# Nanobody mutations against an FLZ-type domain

The target is an FLZ-type domain-containing protein from metagenomes: MDIPMTKTTEIPVHCWHCGEQFYIEIANVTAGKLFCSDKCREDNLKDEIKIEKERREKEYSNEKTNHPN

The starting nanobody, numbered sequentially along the chain: EVQLLESGGGLVQPGGSLRLSCAASGRTDSILRDGWFRQAPGKGREFVATIKVIGGNTYYGDSVKGRFTISRDNSKNTAYLQMNSLRAEDTAVYYCAATDEYRYYFPRSENYNYWGQGTQVTVSS

This is the structural model for those sequences.
Amino acid sequence: MDIPMTKTTEIPVHCWHCGEQFYIEIANVTAGKLFCSDKCREDNLKDEIKIEKERREKEYSNEKTNHPN
Amino acid sequence: EVQLLESGGGLVQPGGSLRLSCAASGRTDSILRDGWFRQAPGKGREFVATIKVIGGNTYYGDSVKGRFTISRDNSKNTAYLQMNSLRAEDTAVYYCAATDEYRYYFPRSENYNYWGQGTQVTVSS
């Protein structure tokens, strides 16, 4: 059970995925992405996996090739 | 480095619409998020909207929510701001912005490291 933060050390941040503001202890701020919920974290990961897959497919296929065979 | 160029500003009647464009060039595949800000005479720079490149999730400032729509064409590396139901208080220089870093307070302009030169939007009464 965590002790509630009642100090002024919480800061407003925005979820990387949905953009909604939420409060986080300043000690928990990292250089990476912050998410307001596990759902947003998971949905962002799904989006990142999809985009990376599409990027790798473009590099492999060379989008200028009109017909595969 | 990334260069941003706005276009589409102009003079419009109240209740009218405008569409702004922000074309990016340079290392555009490093862009993680686009934003729009505006600055009216005598005021500080106000957050308008932001769009996450991956996934396309959007977030709006309260003064424009429901009237403005941000979008992005990833194939052209271009962000758009569709502005509907324009009011006199929307008169401002509009700036597009971008970041290639993970940031967590999007309404603050300091979290964007590339900026356009601005385009004037004037809503005449």

All structures and effects described here are computed predictions, and none has been tested in the lab.

## The target's H14 and G19

The first mutant combines L32I, Y59A and F106Y, and is predicted to bind more weakly than the starting design. Originally, the binder's L32 rests against target W16, while its Y59 and F106 both cover target H14 and G19. Alanine removes one of those rings, but the mutant has no reliable pose to show which change matters.

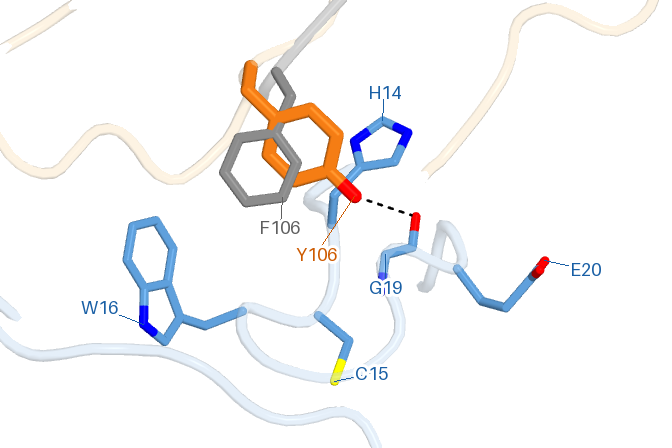
F106Y near target H14, W16 and G19, with the old side chain gray, the new one orange and target residues blue. These views use one predicted model apiece and draw its polar contacts as dashes; the text goes by what most predictions agree on, which may be fewer bonds.

With G55R, Y59F and P107L, the modelled interaction gets weaker. The binder's G55 initially grazes target D47, and its P107 sits against target H14. Y59F removes only a hydroxyl, but the complex is too uncertain to say whether that hurts.

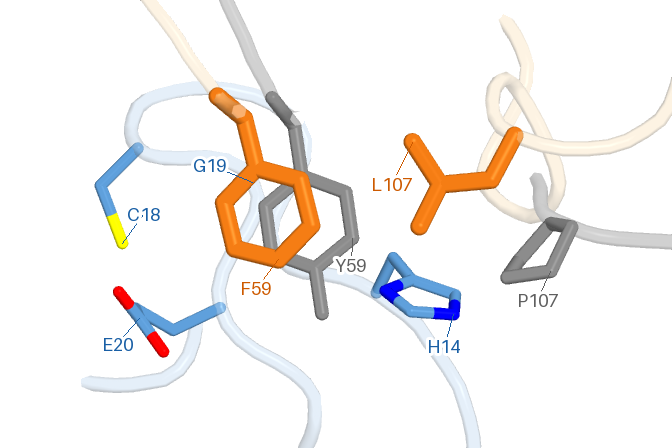
Y59F and P107L beside target H14, G19 and E20.

## Around target W16 and H17

Y59S with Y102F also gives weaker predicted binding. The binder's Y102 lies against target W16 and K33, and phenylalanine keeps its ring, whereas serine discards the ring at 59. That makes Y59S the likelier culprit, though no dependable pose confirms it.

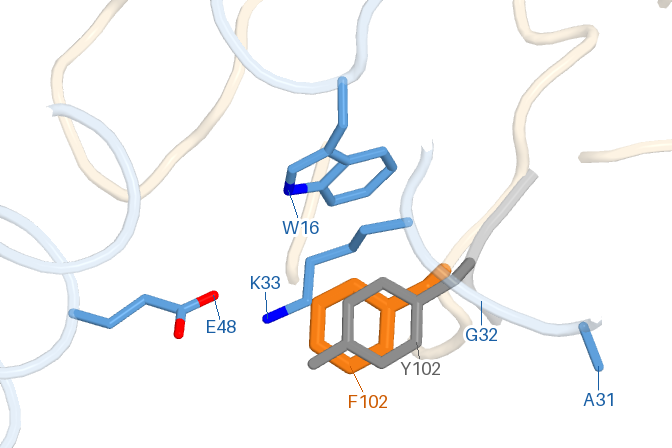
Y102F near target W16, G32 and K33.

The mutant carrying K52R, Y102K and P107H is predicted to bind more weakly. In the starting design, the binder's K52 touches target W16 and H17, hydrogen-bonds to N44 and forms a salt bridge with D47. Arginine keeps the charge but needs more room, and lysine at 102 could repel target K33. Both are guesses, since the placement is uncertain.

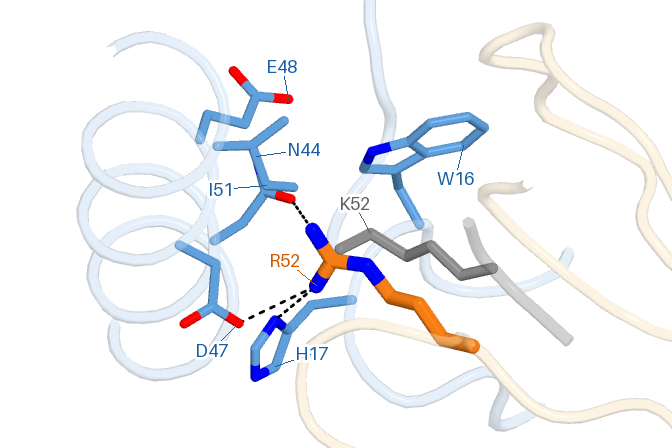
K52R among target W16, H17, N44 and D47.

Predicted binding is weaker for R33A, Y59H and Y102D together. Alanine cannot reproduce the side-chain hydrogen bond from binder R33 to the target's W16 backbone. Aspartate at 102 might complement target K33, but no trustworthy pose emerges.

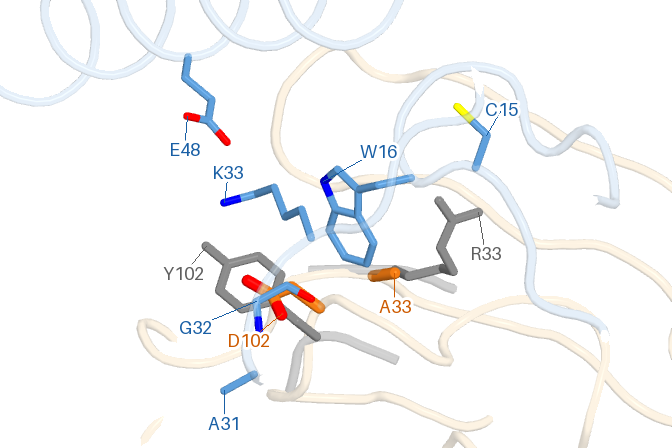
Y102D and R33A near target W16 and K33.

K52Y, N57P and Y105D weaken the modelled interaction, again leaving the pose unresolved. Chemically, they remove the charge facing target D47, the amide that hydrogen-bonds to target H17, and a ring lying along target P12, V13 and H14.

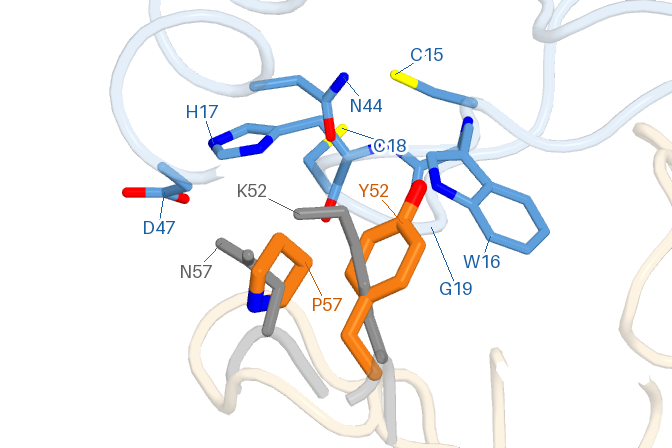
K52Y and N57P near target H17, N44 and D47, with the mutant laid onto the earlier design's pose.

Y102P with R103H is predicted to bind more tightly, and becomes the working design. Proline keeps tyrosine's contacts with target W16 and K33 and adds G32. H103 only brushes target W16, as arginine did, and now G32 too. A compact, rigid proline may help shape CDR3 against this target loop, although the two mutations cannot be separated.

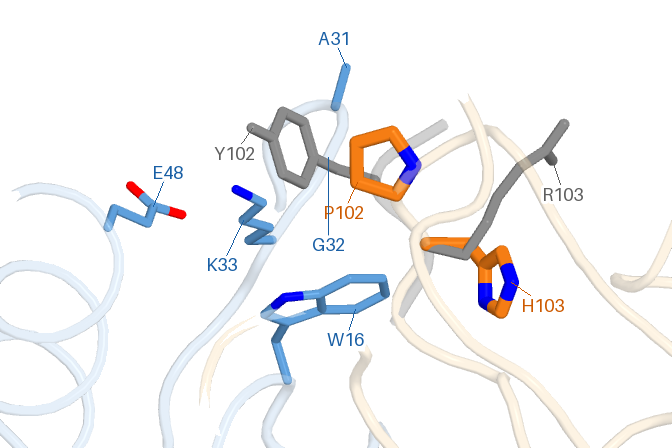
Y102P and R103H beside target W16, G32 and K33.

## The target helix from D47 to R55

Adding I54A, T99I and P107I makes predicted binding much stronger, and all three are carried forward. A54 keeps isoleucine's contacts with target D47 and E48 but gives up I51. I107 meets target H14 as proline did, and position 99 has no consistent target contact before or after.

The notable gain is elsewhere: the binder's D29 now lies against target R55, with a salt bridge and a backbone hydrogen bond. Perhaps the smaller residue at 54 lets CDR1 settle nearer the helix, but the other mutations could contribute.

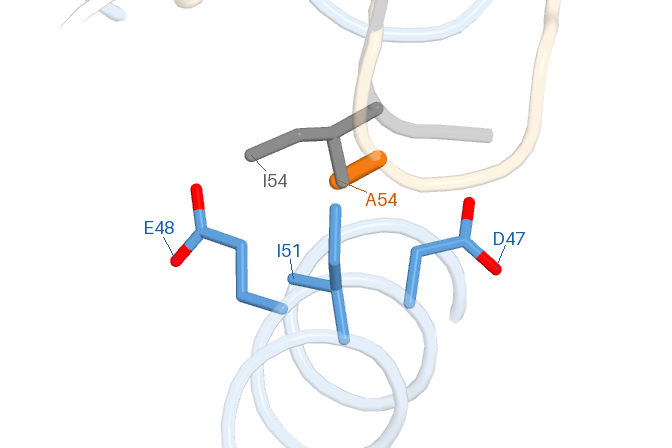
I54A facing target D47, E48 and I51.

## CDR3 and the target's P12 to H17

For I31M, Y105V and F106R, the modelled interaction gets much weaker. Binder residue 31 barely reaches target R55 either way. V105 loses tyrosine's contacts with target P12 and V13, including a hydrogen bond to the P12 backbone. R106 hydrogen-bonds to the target's G19 backbone but no longer touches C15.

Binder K52 gains a hydrogen bond to target H17, while binder Y104 loses its backbone pairing with target H14. Disturbing that pairing plausibly costs more than the new polar contacts return.

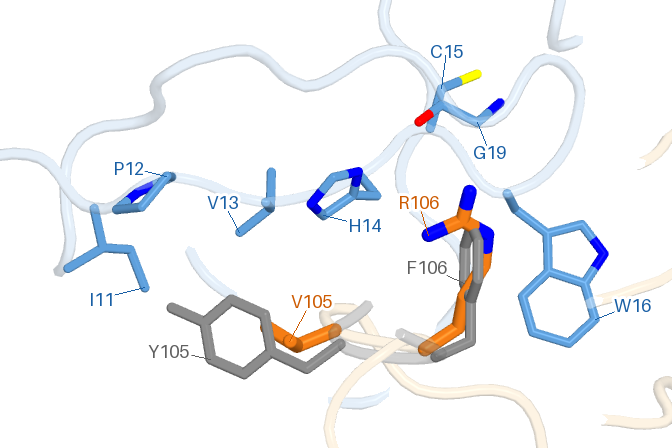
F106R and Y105V along target P12, V13, H14, C15 and G19.

The R33Y, N57T and P102F mutant is predicted to bind far more weakly than the working design. It replaces the arginine bonded to the target's W16 backbone, shortens the side chain at target H17, and puts a large ring back at 102. With no credible pose, the loss cannot be assigned.

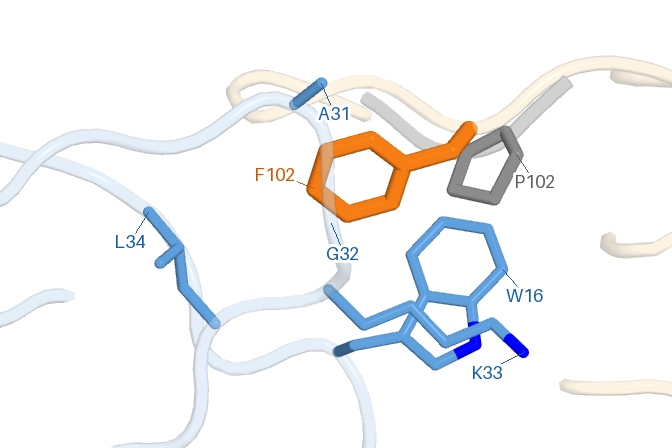
P102F near target W16, G32 and K33.

G55R with Y104I leaves predicted binding much weaker. I104 preserves the backbone hydrogen bonds to target H14 and G32 and the contact with L34, but loses tyrosine's reach to V13 and V29. This suggests that the hydrophobic patch needs a large side chain.

The new binder arginine forms a salt bridge with target D47, and binder K52 gains a hydrogen bond to target H17. However, binder N57 loses its own bond to H17 and binder A54 leaves target E48, so CDR2 may share the blame.

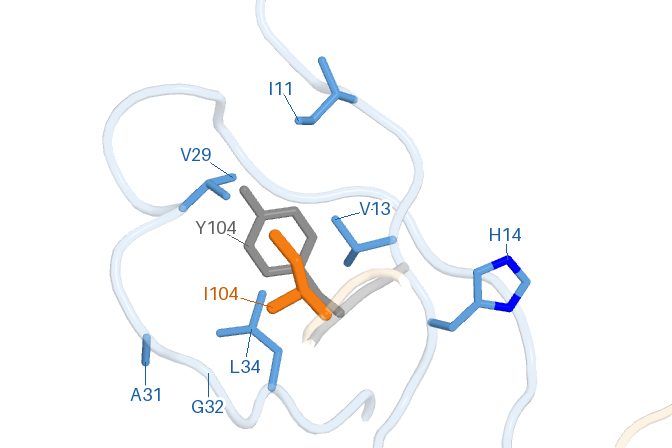
Y104I beside target V13, H14, V29 and L34.

Predicted binding is essentially unchanged by K52L and Y105I, so the working design stays. L52 keeps only the contact with target W16, dropping H17, N44 and the D47 salt bridge. I105 just skims target P12, while binder N57 gains a hydrogen bond to the target's H17 backbone. The contacts don't explain why so much loss is tolerated, but neither original side chain appears essential.

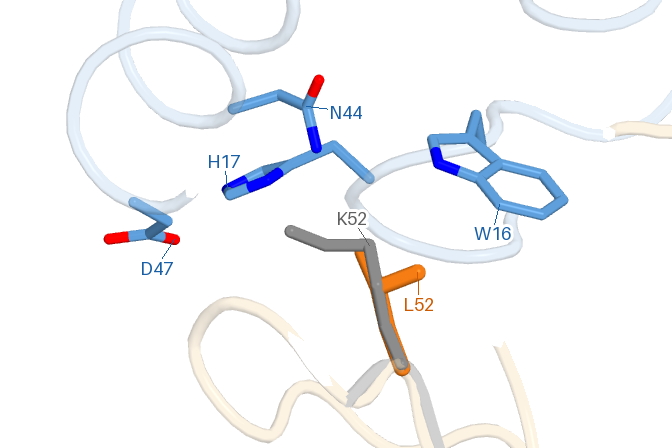
K52L near target W16, H17, N44 and D47.

With L32K, N57T and Y105L, the modelled interaction gets stronger, and this mutant is the new working design. The binder's K32 rests against target W16 as leucine did, presumably through its aliphatic stem. T57 stays against target H17 and hydrogen-bonds to its backbone, a partner less mobile than a side chain.

L105 only grazes target P12 and V13, losing tyrosine's hydrogen bond, and binder P102 slips off target G32. The threonine bond may help, but the contacts give no clear account of the gain.

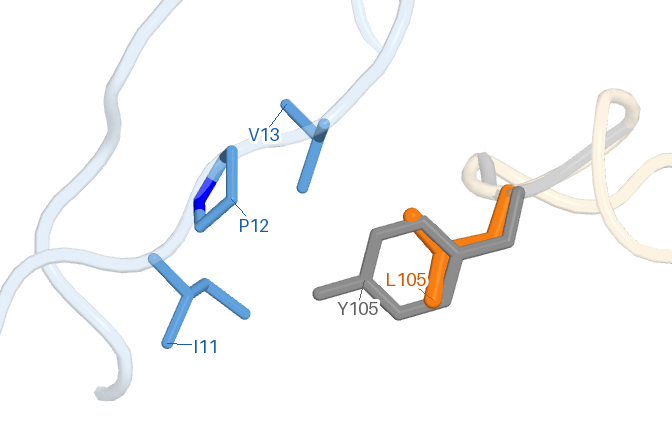
Y105L beside target I11, P12 and V13.

## The G19 surface and the helix

A54V, Y59N and F106Y together are predicted to bind much more weakly. V54 regains target I51. N59 hydrogen-bonds to the target's G19 backbone but loses H14 and E20, while Y106 bonds to the target's C15 backbone and leaves G19. The binder's D29 also loses its hold on target R55, which fits the idea that bulk at 54 hinders that pairing, without proving it.

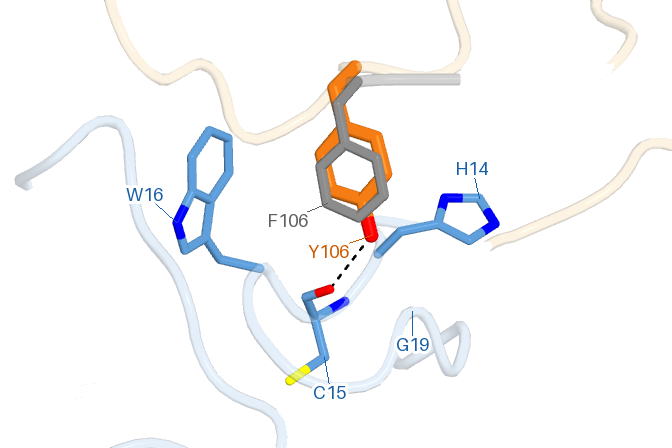
F106Y near target H14, C15, W16 and G19.

Predicted binding weakens with D29Q, Y59N and F106V. Neutral Q29 still touches target R55 and removes a like-charge clash with target E59, but gives up the salt bridge and backbone hydrogen bond. N59 hydrogen-bonds to target E20 and the C18 backbone while leaving H14, and V106 loses target C15 and G19. New hydrogen bonds seem a poor trade for the lost ring coverage and charge pair.

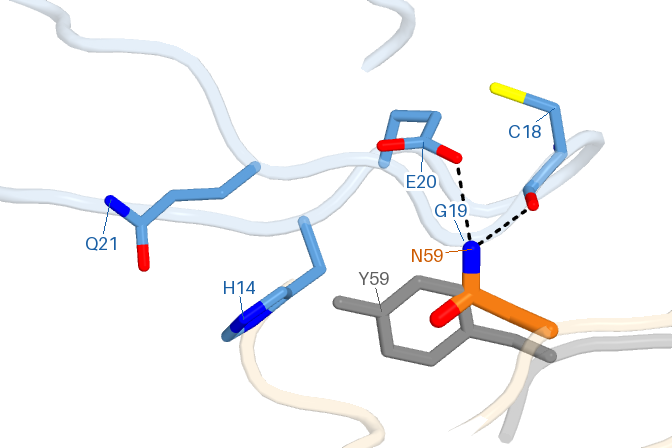
Y59N near target H14, C18, G19 and E20.

With A54G, G55Y and F106Y, the modelled interaction is far weaker. G54 loses target E48 and only skims D47 and I51. Y55 adds contact with target H17 and D47, including a backbone hydrogen bond to D47. Y106 again swaps target G19 for a bond to the C15 backbone.

Binder Y59 also leaves target E20, and binder D29 loses its salt bridge and hydrogen bond to target R55. Shrinking position 54 is therefore no guarantee of keeping that pairing.

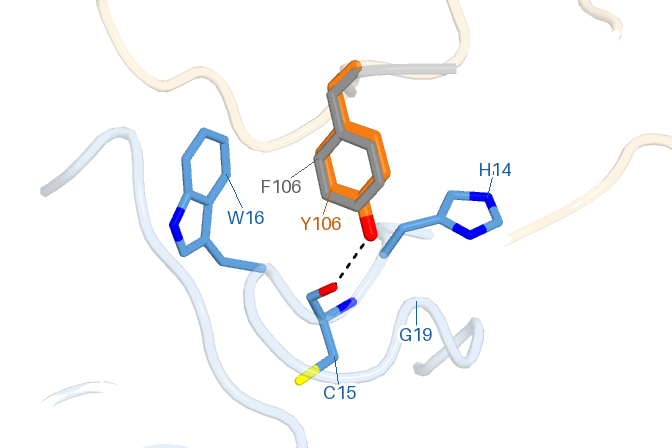
F106Y beside target H14, C15, W16 and G19.

## What this target wants

The best design carries L32K, I54A, N57T, T99I, Y102P, R103H, Y105L and P107I, and is predicted to bind much more tightly than the start, with a confidently modelled interface.

Its sequence is: EVQLLESGGGLVQPGGSLRLSCAASGRTDSIKRDGWFRQAPGKGREFVATIKVAGGTTYYGDSVKGRFTISRDNSKNTAYLQMNSLRAEDTAVYYCAAIDEPHYLFIRSENYNYWGQGTQVTVSS

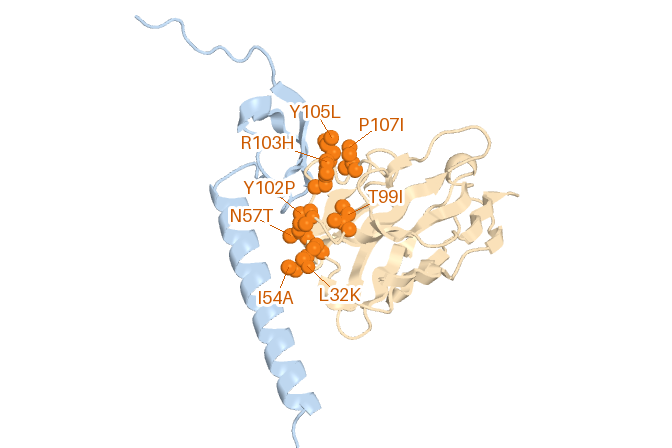
The final complex, with the target pale blue, the binder pale orange and side chains that differ from the start as orange spheres.

Mutations always came in groups, so preferences at single positions are inferences. The predictions favor aromatic coverage of the target's strands: binder Y59 and F106 over H14 and G19, and binder Y104 against V13, V29 and L34, with its backbone paired to H14 and G32. Around target W16, they favor the binder's hydrogen-bonding R33, a compact P102 and an aliphatic stem at 32, with a small polar residue at 57 for neighboring H17.

At the helix, they favor binder D29 paired with target R55, alanine at 54 and glycine at 55. Binder positions 52 and 105 look more forgiving, with leucine tolerated at 52 and leucine or isoleucine at 105.

Avoid replacing the binder's R33, Y59, Y104 or F106, or enlarging its G55, since every mutant that does so has weaker predicted binding. Be wary, too, of any new hydrogen bond or salt bridge that comes at the expense of ring contacts or the pairing with target R55.